Mutating a minibinder against a CheW-like protein

The target is a CheW-like domain-containing protein from Haliea sp.

Target sequence: MPAALDALASLRERWRASATPVPVVAPVPTPWRGVRVRLAETWQLFPQSALDAVIPCPAVSRIPGTRPFVMGVASWQGGLIPVLSGECLFGLADAPGPARGYALVVRRRGFHFALTTAELRGPLTLAEEAFTESIPPTAPRAEWCSGSVEFGGQVLAVVDIDRLLSDPRLSDTVLPRPCSEESLS

Starting binder sequence: SLSEEEEMEIAKKYAEKFIELLEKNGYPELAEEFKEMIEEDPEARKDIGNLFEIYLLLPGDEEDEEKKREILKSLVEVVEEFLKKKKQ

Predicted structure:
């Protein structure tokens, strides 16, 4: 009986050793996480890492005469934030719909705004192998997309937020926080 | 990413631009209120500078100065209502 107990203990140690270190760990690629976003009738993926928050669409104070994708301004975290129509920005509508559902807060590269959506669905966690570089030709703003993923029998274009933010339709009209511009001499 | 000192320099320049915009367009009381807020708390430059960033976004490349004045008027009304609620 003592020999069998020693054998079992040795097995448990080998199991722990072999199971534990897989860690983990830094060399393992971090899974990509994205939020499924509907704009009009089209679903896309937004990287979770590009989002500062997901919030209930705030009450928007409209400002007449602004660009078509600008809905107005709202209160957020003790300050004001511009609210942009996701459907209009992506070229899927000529005018904003009602401010309902959820909005995506983007704070990145000197930008800080809320982007409205028609619908949000919870995050997907994906391995690197799930992505392809092909982008559906029907993807709205395909030039802002970095690839695609199959999910639920559909191909979802993946938005690259940095490409979106670099588009002249945005970058020419929202000041990034570069040092040279601030010199305003 | 920018250092805190660099962020404050940007905020200072943008806040000064918004205050100047308000003075030039007939909103000297709000401009003075913002100057007083900055004297009480230099961090207020970040919030006031953010309003200048919002103002730049709203018209975009709009060239019509009357339209830009109307946009600024509407933004000022929102800002004044926001400040009123904050004091409550």

All structures and binding changes here are computational predictions, unconfirmed by measurement.

The binder's Leu75 rests on target Ile63, its Phe82 covers target Ser75, Gly78, Gly79 and Leu80, and its Lys13 has no lasting contact. Does combining Lys13His, Leu75Ala and Phe82Leu weaken binding?

Prediction: Yes, greatly. No reliable bound arrangement emerges, so there are no new contacts to read. Shrinking two hydrophobic side chains may remove too much packing, though no single mutation can be blamed.

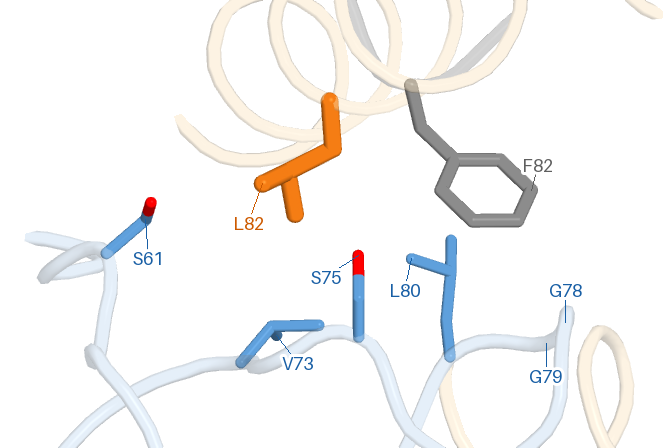
Phe82Leu, with the old side chain gray, the new one orange, and target residues including Ser75, Gly79 and Leu80 blue. These views use one predicted model apiece and draw its polar contacts as dashes; a bond that most other predictions lack is treated as absent in the text.

Binder Leu57 touches target Pro82 and hydrogen-bonds through its backbone to target Arg67. Binder Gly60, in a loop, grazes target Arg67 and Thr173. Evaluate Leu57Ile and Gly60Glu, plus Lys13Glu at a noncontacting position: better binder, worse binder, or equivalent?

Prediction: A much worse binder, which cannot be placed reliably on the target. The added negative charges or the loss of a flexible loop glycine could be responsible.

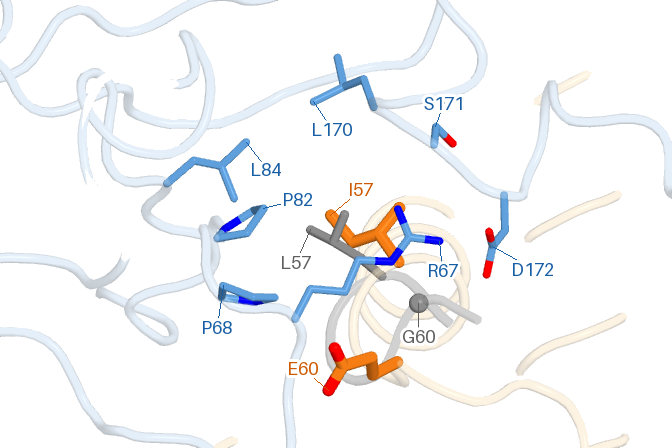
Leu57Ile and Gly60Glu beside target Arg67, Pro82, Leu170 and Asp172.

Tyr14, in the binder's first helix, lies against target Leu175, while Asn50, in its third, hydrogen-bonds to the backbone of target Leu80. Would a mutant with Tyr14Arg and Asn50Gln lose grip on the target?

Prediction: No, its grip would tighten, and it becomes the incumbent, the design on which further mutants are built. Arg14 keeps the Leu175 contact and bonds to the backbone of target Gly110, while Gln50 bonds to that of target His112. The reach of these long polar side chains may outweigh lost contacts, including binder Glu53's salt bridge to target Arg177.

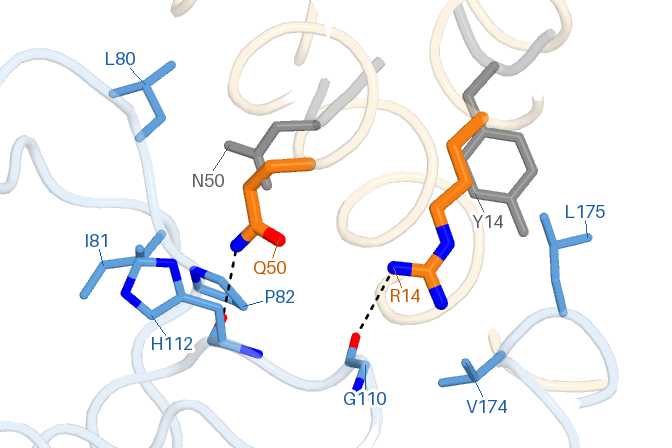
Tyr14Arg and Asn50Gln with target Leu80, Gly110, His112 and Leu175.

Binder Leu58 sits against target Ile63 and Thr66 and shares a backbone hydrogen bond with target Arg67. Binder Phe82 covers the patch around target Gly79. Where does a mutant with Leu58Met and Phe82Leu land relative to the incumbent?

Prediction: Far below it, with no dependable bound structure. Phe82Leu, shared with the first mutant, is the likelier culprit, although it is not tested alone.

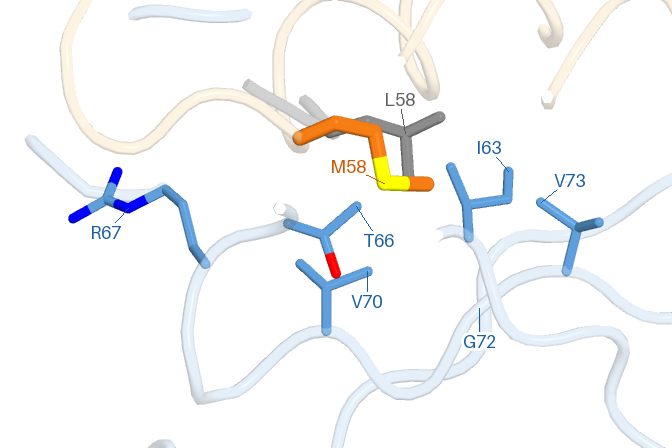
Leu58Met among target Ile63, Thr66, Arg67 and Val70.

In the binder's third helix, Glu53 brushes target Thr173, Val174 and Leu175, Leu56 contacts target Thr173, and Pro59 skims target Arg67. Do Glu53His, Leu56Arg and Pro59Val together affect binding?

Prediction: They seem to: binding improves, and all three are carried forward. The binder shifts, and His53 meets target Phe111 while hydrogen-bonding to target Asp172 and the His112 backbone. Asp172 also touches binder Arg56 and forms a salt bridge with binder Arg14, whereas Val59 has no stable contact. Removing an acid and adding a base near this aspartate plausibly helps.

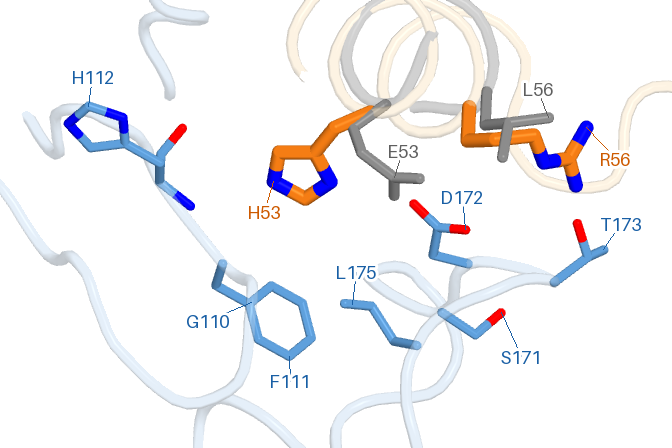
Glu53His and Leu56Arg with target Phe111, His112 and Asp172.

Binder Ile10 now touches target Pro176, and binder Leu51 and Phe82 both lean on target Leu80. Does combining Ile10Ser, Leu51Arg and Phe82Met raise, lower or preserve binding?

Prediction: It lowers it. Arg51 and Met82 still reach Leu80, but Ser10 only grazes target Leu175, and binder Arg14 loses its bonds to target Gly110 and Asp172. New hydrogen bonds elsewhere apparently fail to offset this and the reduced hydrophobic surface.

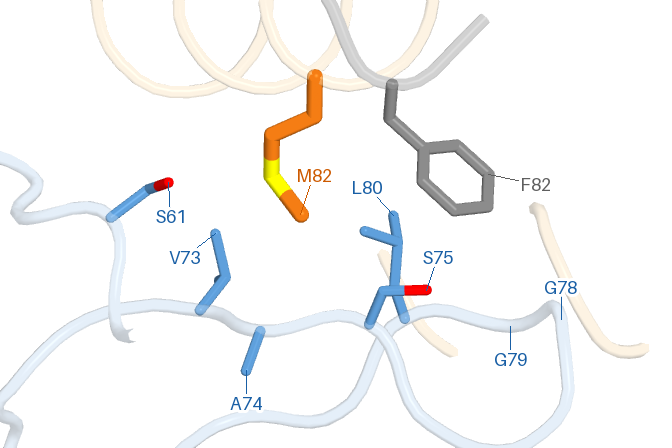
Phe82Met near target Ser61, Val73, Ser75 and Leu80.

Binder Glu7 has no regular partner, while binder Phe82 spans target Ser75, Gly78, Gly79 and Leu80. Does Glu7Met with Phe82Lys weaken binding?

Prediction: No, binding looks unaffected, and the incumbent stays. Met7 meets target Gly110, and Lys82 hydrogen-bonds to Ser75 while lying along Gly79 and Leu80. Lysine's long carbon chain and polar tip may together stand in for the ring.

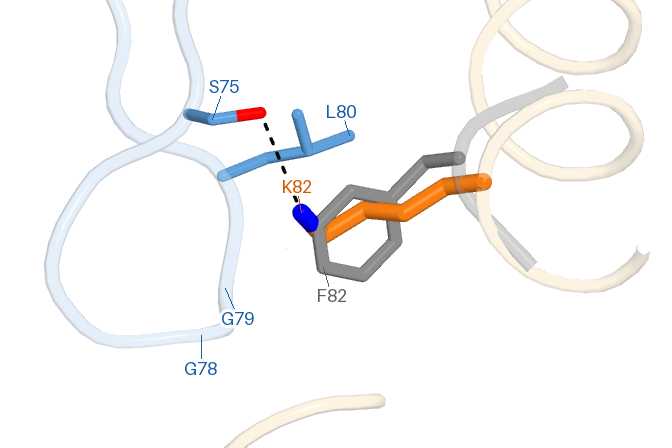
Phe82Lys with target Ser75, Gly78, Gly79 and Leu80.

Binder Leu2, near the chain's start, touches target Arg109, and Lys67, in the binder's fourth helix, touches target Gly65. Would a mutant with Leu2Phe and Lys67Gln lose grip?

Prediction: No, its grip stays about the same. Phe2 spreads over target Arg109, Gly110 and Pro176, and Gln67 bonds to the Gly65 backbone. Lost packing at target His112 and Asp172 may cancel these gains.

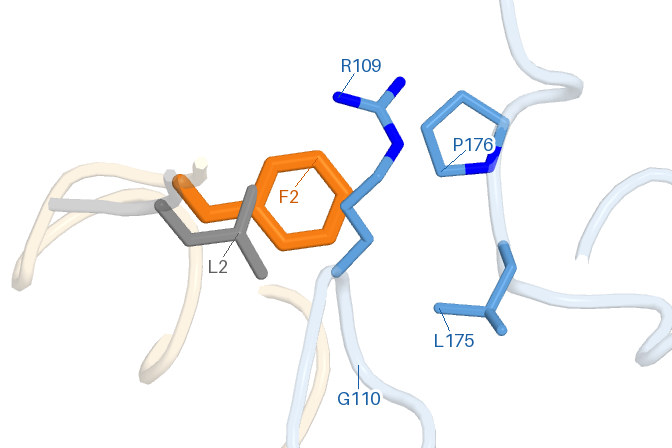
Leu2Phe beside target Arg109, Gly110 and Pro176.

Binder Ser74 rests against target Ile63, and binder Glu7 remains unengaged. Where does a mutant with Glu7Arg and Ser74Asn land relative to the incumbent?

Prediction: On par. Asn74 adds a contact with target Pro64, while binder Lys67 leaves target Gly65. Arg7 finds no steady partner, which may be why reversing the charge matters little.

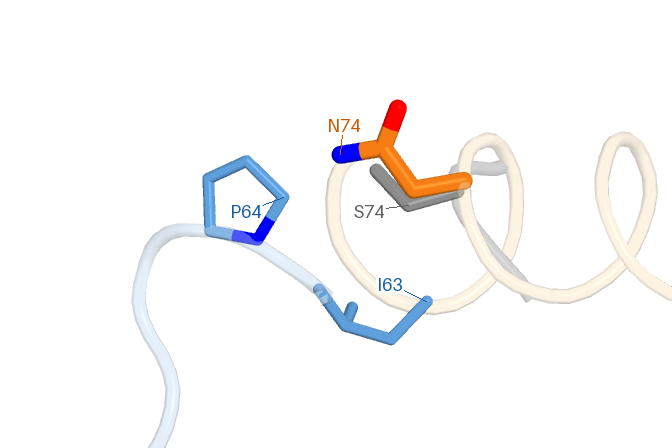
Ser74Asn next to target Ile63 and Pro64.

In the binder, Leu2 contacts target Arg109, Leu51 contacts target Leu80, and Glu7 is free. Do Leu2Met, Glu7Asp and Leu51Lys affect binding?

Prediction: They don't appear to. Met2 and Asp7 make no lasting contact, and Lys51 hardly reaches Leu80, suggesting that both leucine contacts are dispensable.

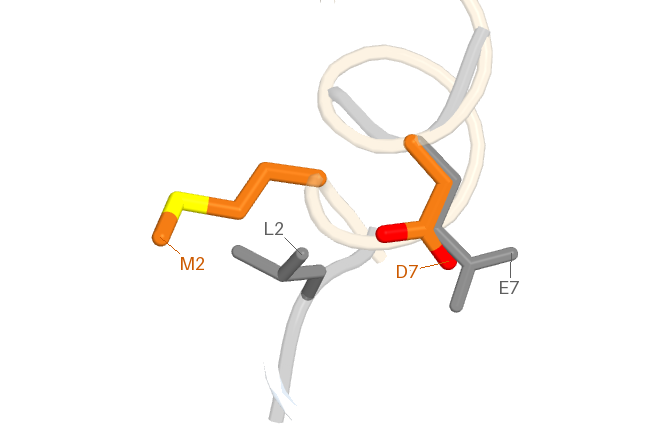
Leu2Met and Glu7Asp, with the old binder overlaid on the new pose and no target residue close enough to draw.

Binder Ile54 nestles against target Val73, Leu80, Ile81 and Pro82, binder Leu58 against target Ile63 and Thr66, and binder Phe82 against the target's Gly79 patch. Evaluate Ile54Tyr, Leu58Gln and Phe82Leu: better binder, worse binder, or equivalent?

Prediction: A far worse binder. Tyr54 trades Leu80 and Ile81 for target Ile63, Val70 and Gly72, Gln58 bonds to the backbone of target Arg67, and Leu82 makes only glancing contact. Binder Leu57 also loses target Pro82. Phe82Leu is again suspect, but a bulky ring and a polar amide could also disturb this hydrophobic region.

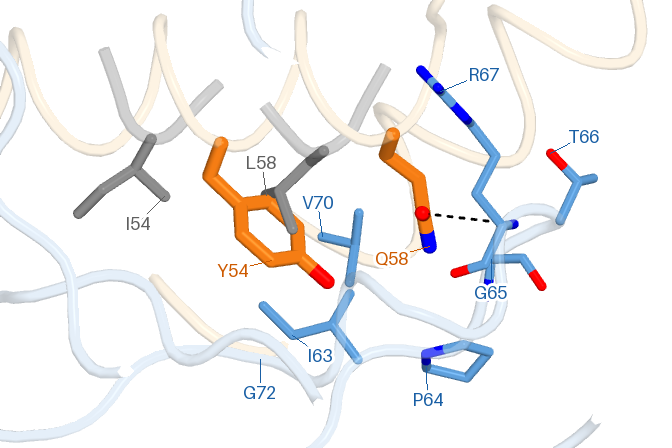
Ile54Tyr and Leu58Gln among target Ile63, Gly65, Arg67 and Val70.

Binder Phe52 touches target Val174, and binder His53 engages target Phe111, His112 and Asp172. Does Phe52Trp with His53Ser raise, lower or preserve binding?

Prediction: It preserves it, although Trp52 has no stable contact and Ser53 merely brushes target Thr173 and Val174. Binder Arg14 swaps its salt bridge for a bond to the Val174 backbone, and binder Leu57 gains target Leu84. These may compensate, so the histidine's bonds look replaceable.

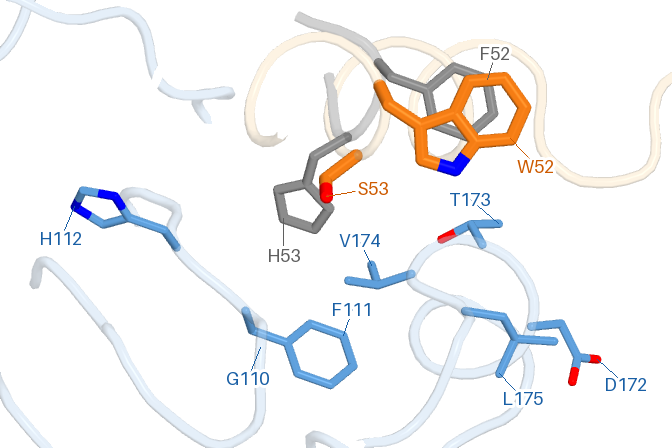
His53Ser and Phe52Trp with target Phe111, His112, Asp172 and Val174.

Binder Leu58 and Ser74 both contact target Ile63, and binder Val78 sits on target Ser61 and Val73. Does combining Leu58Lys, Ser74Gly and Val78Ser weaken binding?

Prediction: Yes, it does. Lys58 bonds to the target backbone at Ile63, Arg67 and Val70, but Gly74 and Ser78 scarcely reach the target. Binder Ile54 loses target Leu80 and Ile81, and binder Lys46 nears the like-charged target Arg107. Thinner packing, repulsion and a helix-loosening glycine could all contribute.

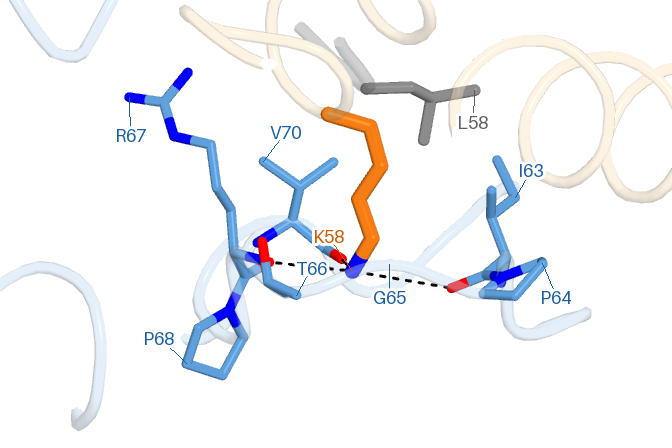
Leu58Lys beside target Ile63, Gly65, Arg67 and Val70.

Binder Ile10 touches target Pro176, while binder Leu57 lies against target Pro82 and Leu170 and bonds to target Arg67. Would a mutant with Ile10Ala and Leu57Ile lose grip?

Prediction: No, its grip is essentially unchanged. Ala10 meets target Leu175, and Ile57 loses Leu170 but keeps Pro82 and the backbone bond to Arg67, which seems to suffice. This hints that the glutamates caused the second mutant's decline, though the surrounding sequence differs.

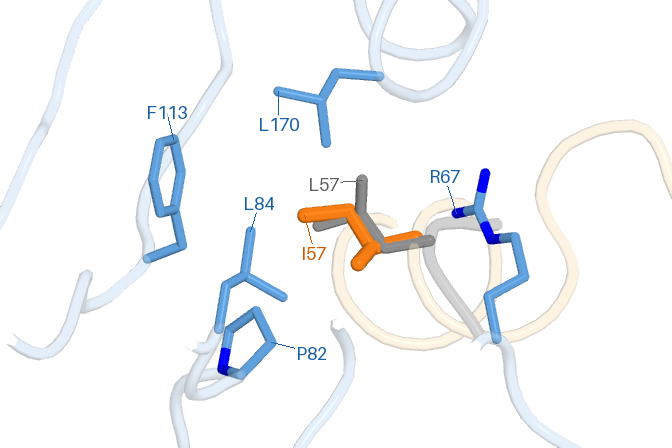
Leu57Ile with target Arg67, Pro82 and Leu170.

Binder Ile54 contacts target Val73, Leu80, Ile81 and Pro82, and binder Leu58 contacts target Ile63 and Thr66. Where does a mutant with Ile54Thr and Leu58Met land relative to the incumbent?

Prediction: Above it, and both mutations are kept. Thr54 touches only Pro82, while Met58 retains leucine's partners, adds target Val70 and restores the backbone bond to target Arg67 that was lost when the binder shifted. A smaller residue at 54 may let flexible methionine settle in, but neither mutation can be credited alone.

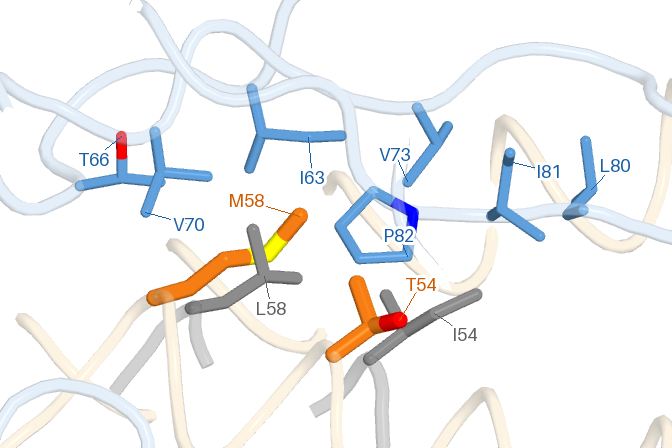
Leu58Met and Ile54Thr among target Ile63, Thr66, Val70 and Pro82.

This last mutant is the best design overall and is predicted to bind far better than the start. It carries Tyr14Arg, Asn50Gln, Glu53His, Ile54Thr, Leu56Arg, Leu58Met and Pro59Val.

Final binder sequence: SLSEEEEMEIAKKRAEKFIELLEKNGYPELAEEFKEMIEEDPEARKDIGQLFHTYRLMVGDEEDEEKKREILKSLVEVVEEFLKKKKQ

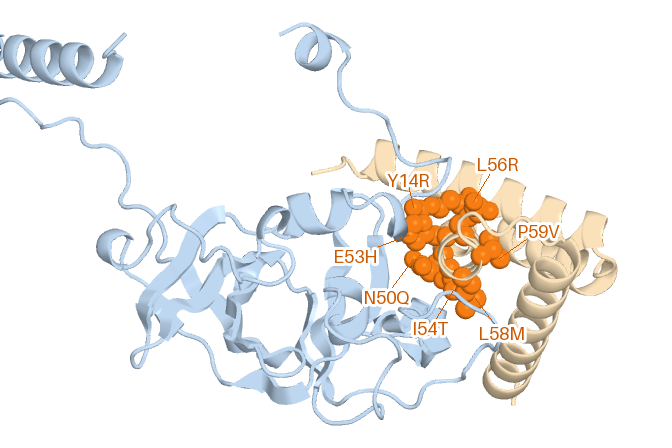
The final complex, with the target pale blue, the binder pale orange and the side chains that differ from the start as orange spheres.

What does this target want from a binder? The predictions favor a third helix that brings hydrophobic side chains to the target's nonpolar patch: leucine or isoleucine at binder position 57 against target Pro82, and methionine at 58, paired with threonine at 54, against target Ile63 and Val70. The backbone at 57 and 58 bonds to target Arg67.

Alongside, they favor long polar side chains, binder Arg14 and Gln50, that reach the target backbone at Gly110 and His112. Near target Asp172 they favor neutral or positive residues, such as binder His53 and Arg56, with serine also tolerated at 53. On the binder's fourth helix, position 82 appears to need enough reach to span target Ser75, Gly79 and Leu80, as phenylalanine and lysine do. Binder positions 2 and 7 accept varied side chains.

The predictions argue against leucine at binder position 82, present only in mutants that fare far worse. More tentatively, since these changes all come in combinations, they disfavor tyrosine at 54, glutamine or lysine at 58, glutamates at 13 and 60, and trimming the side chains at 74, 75 and 78.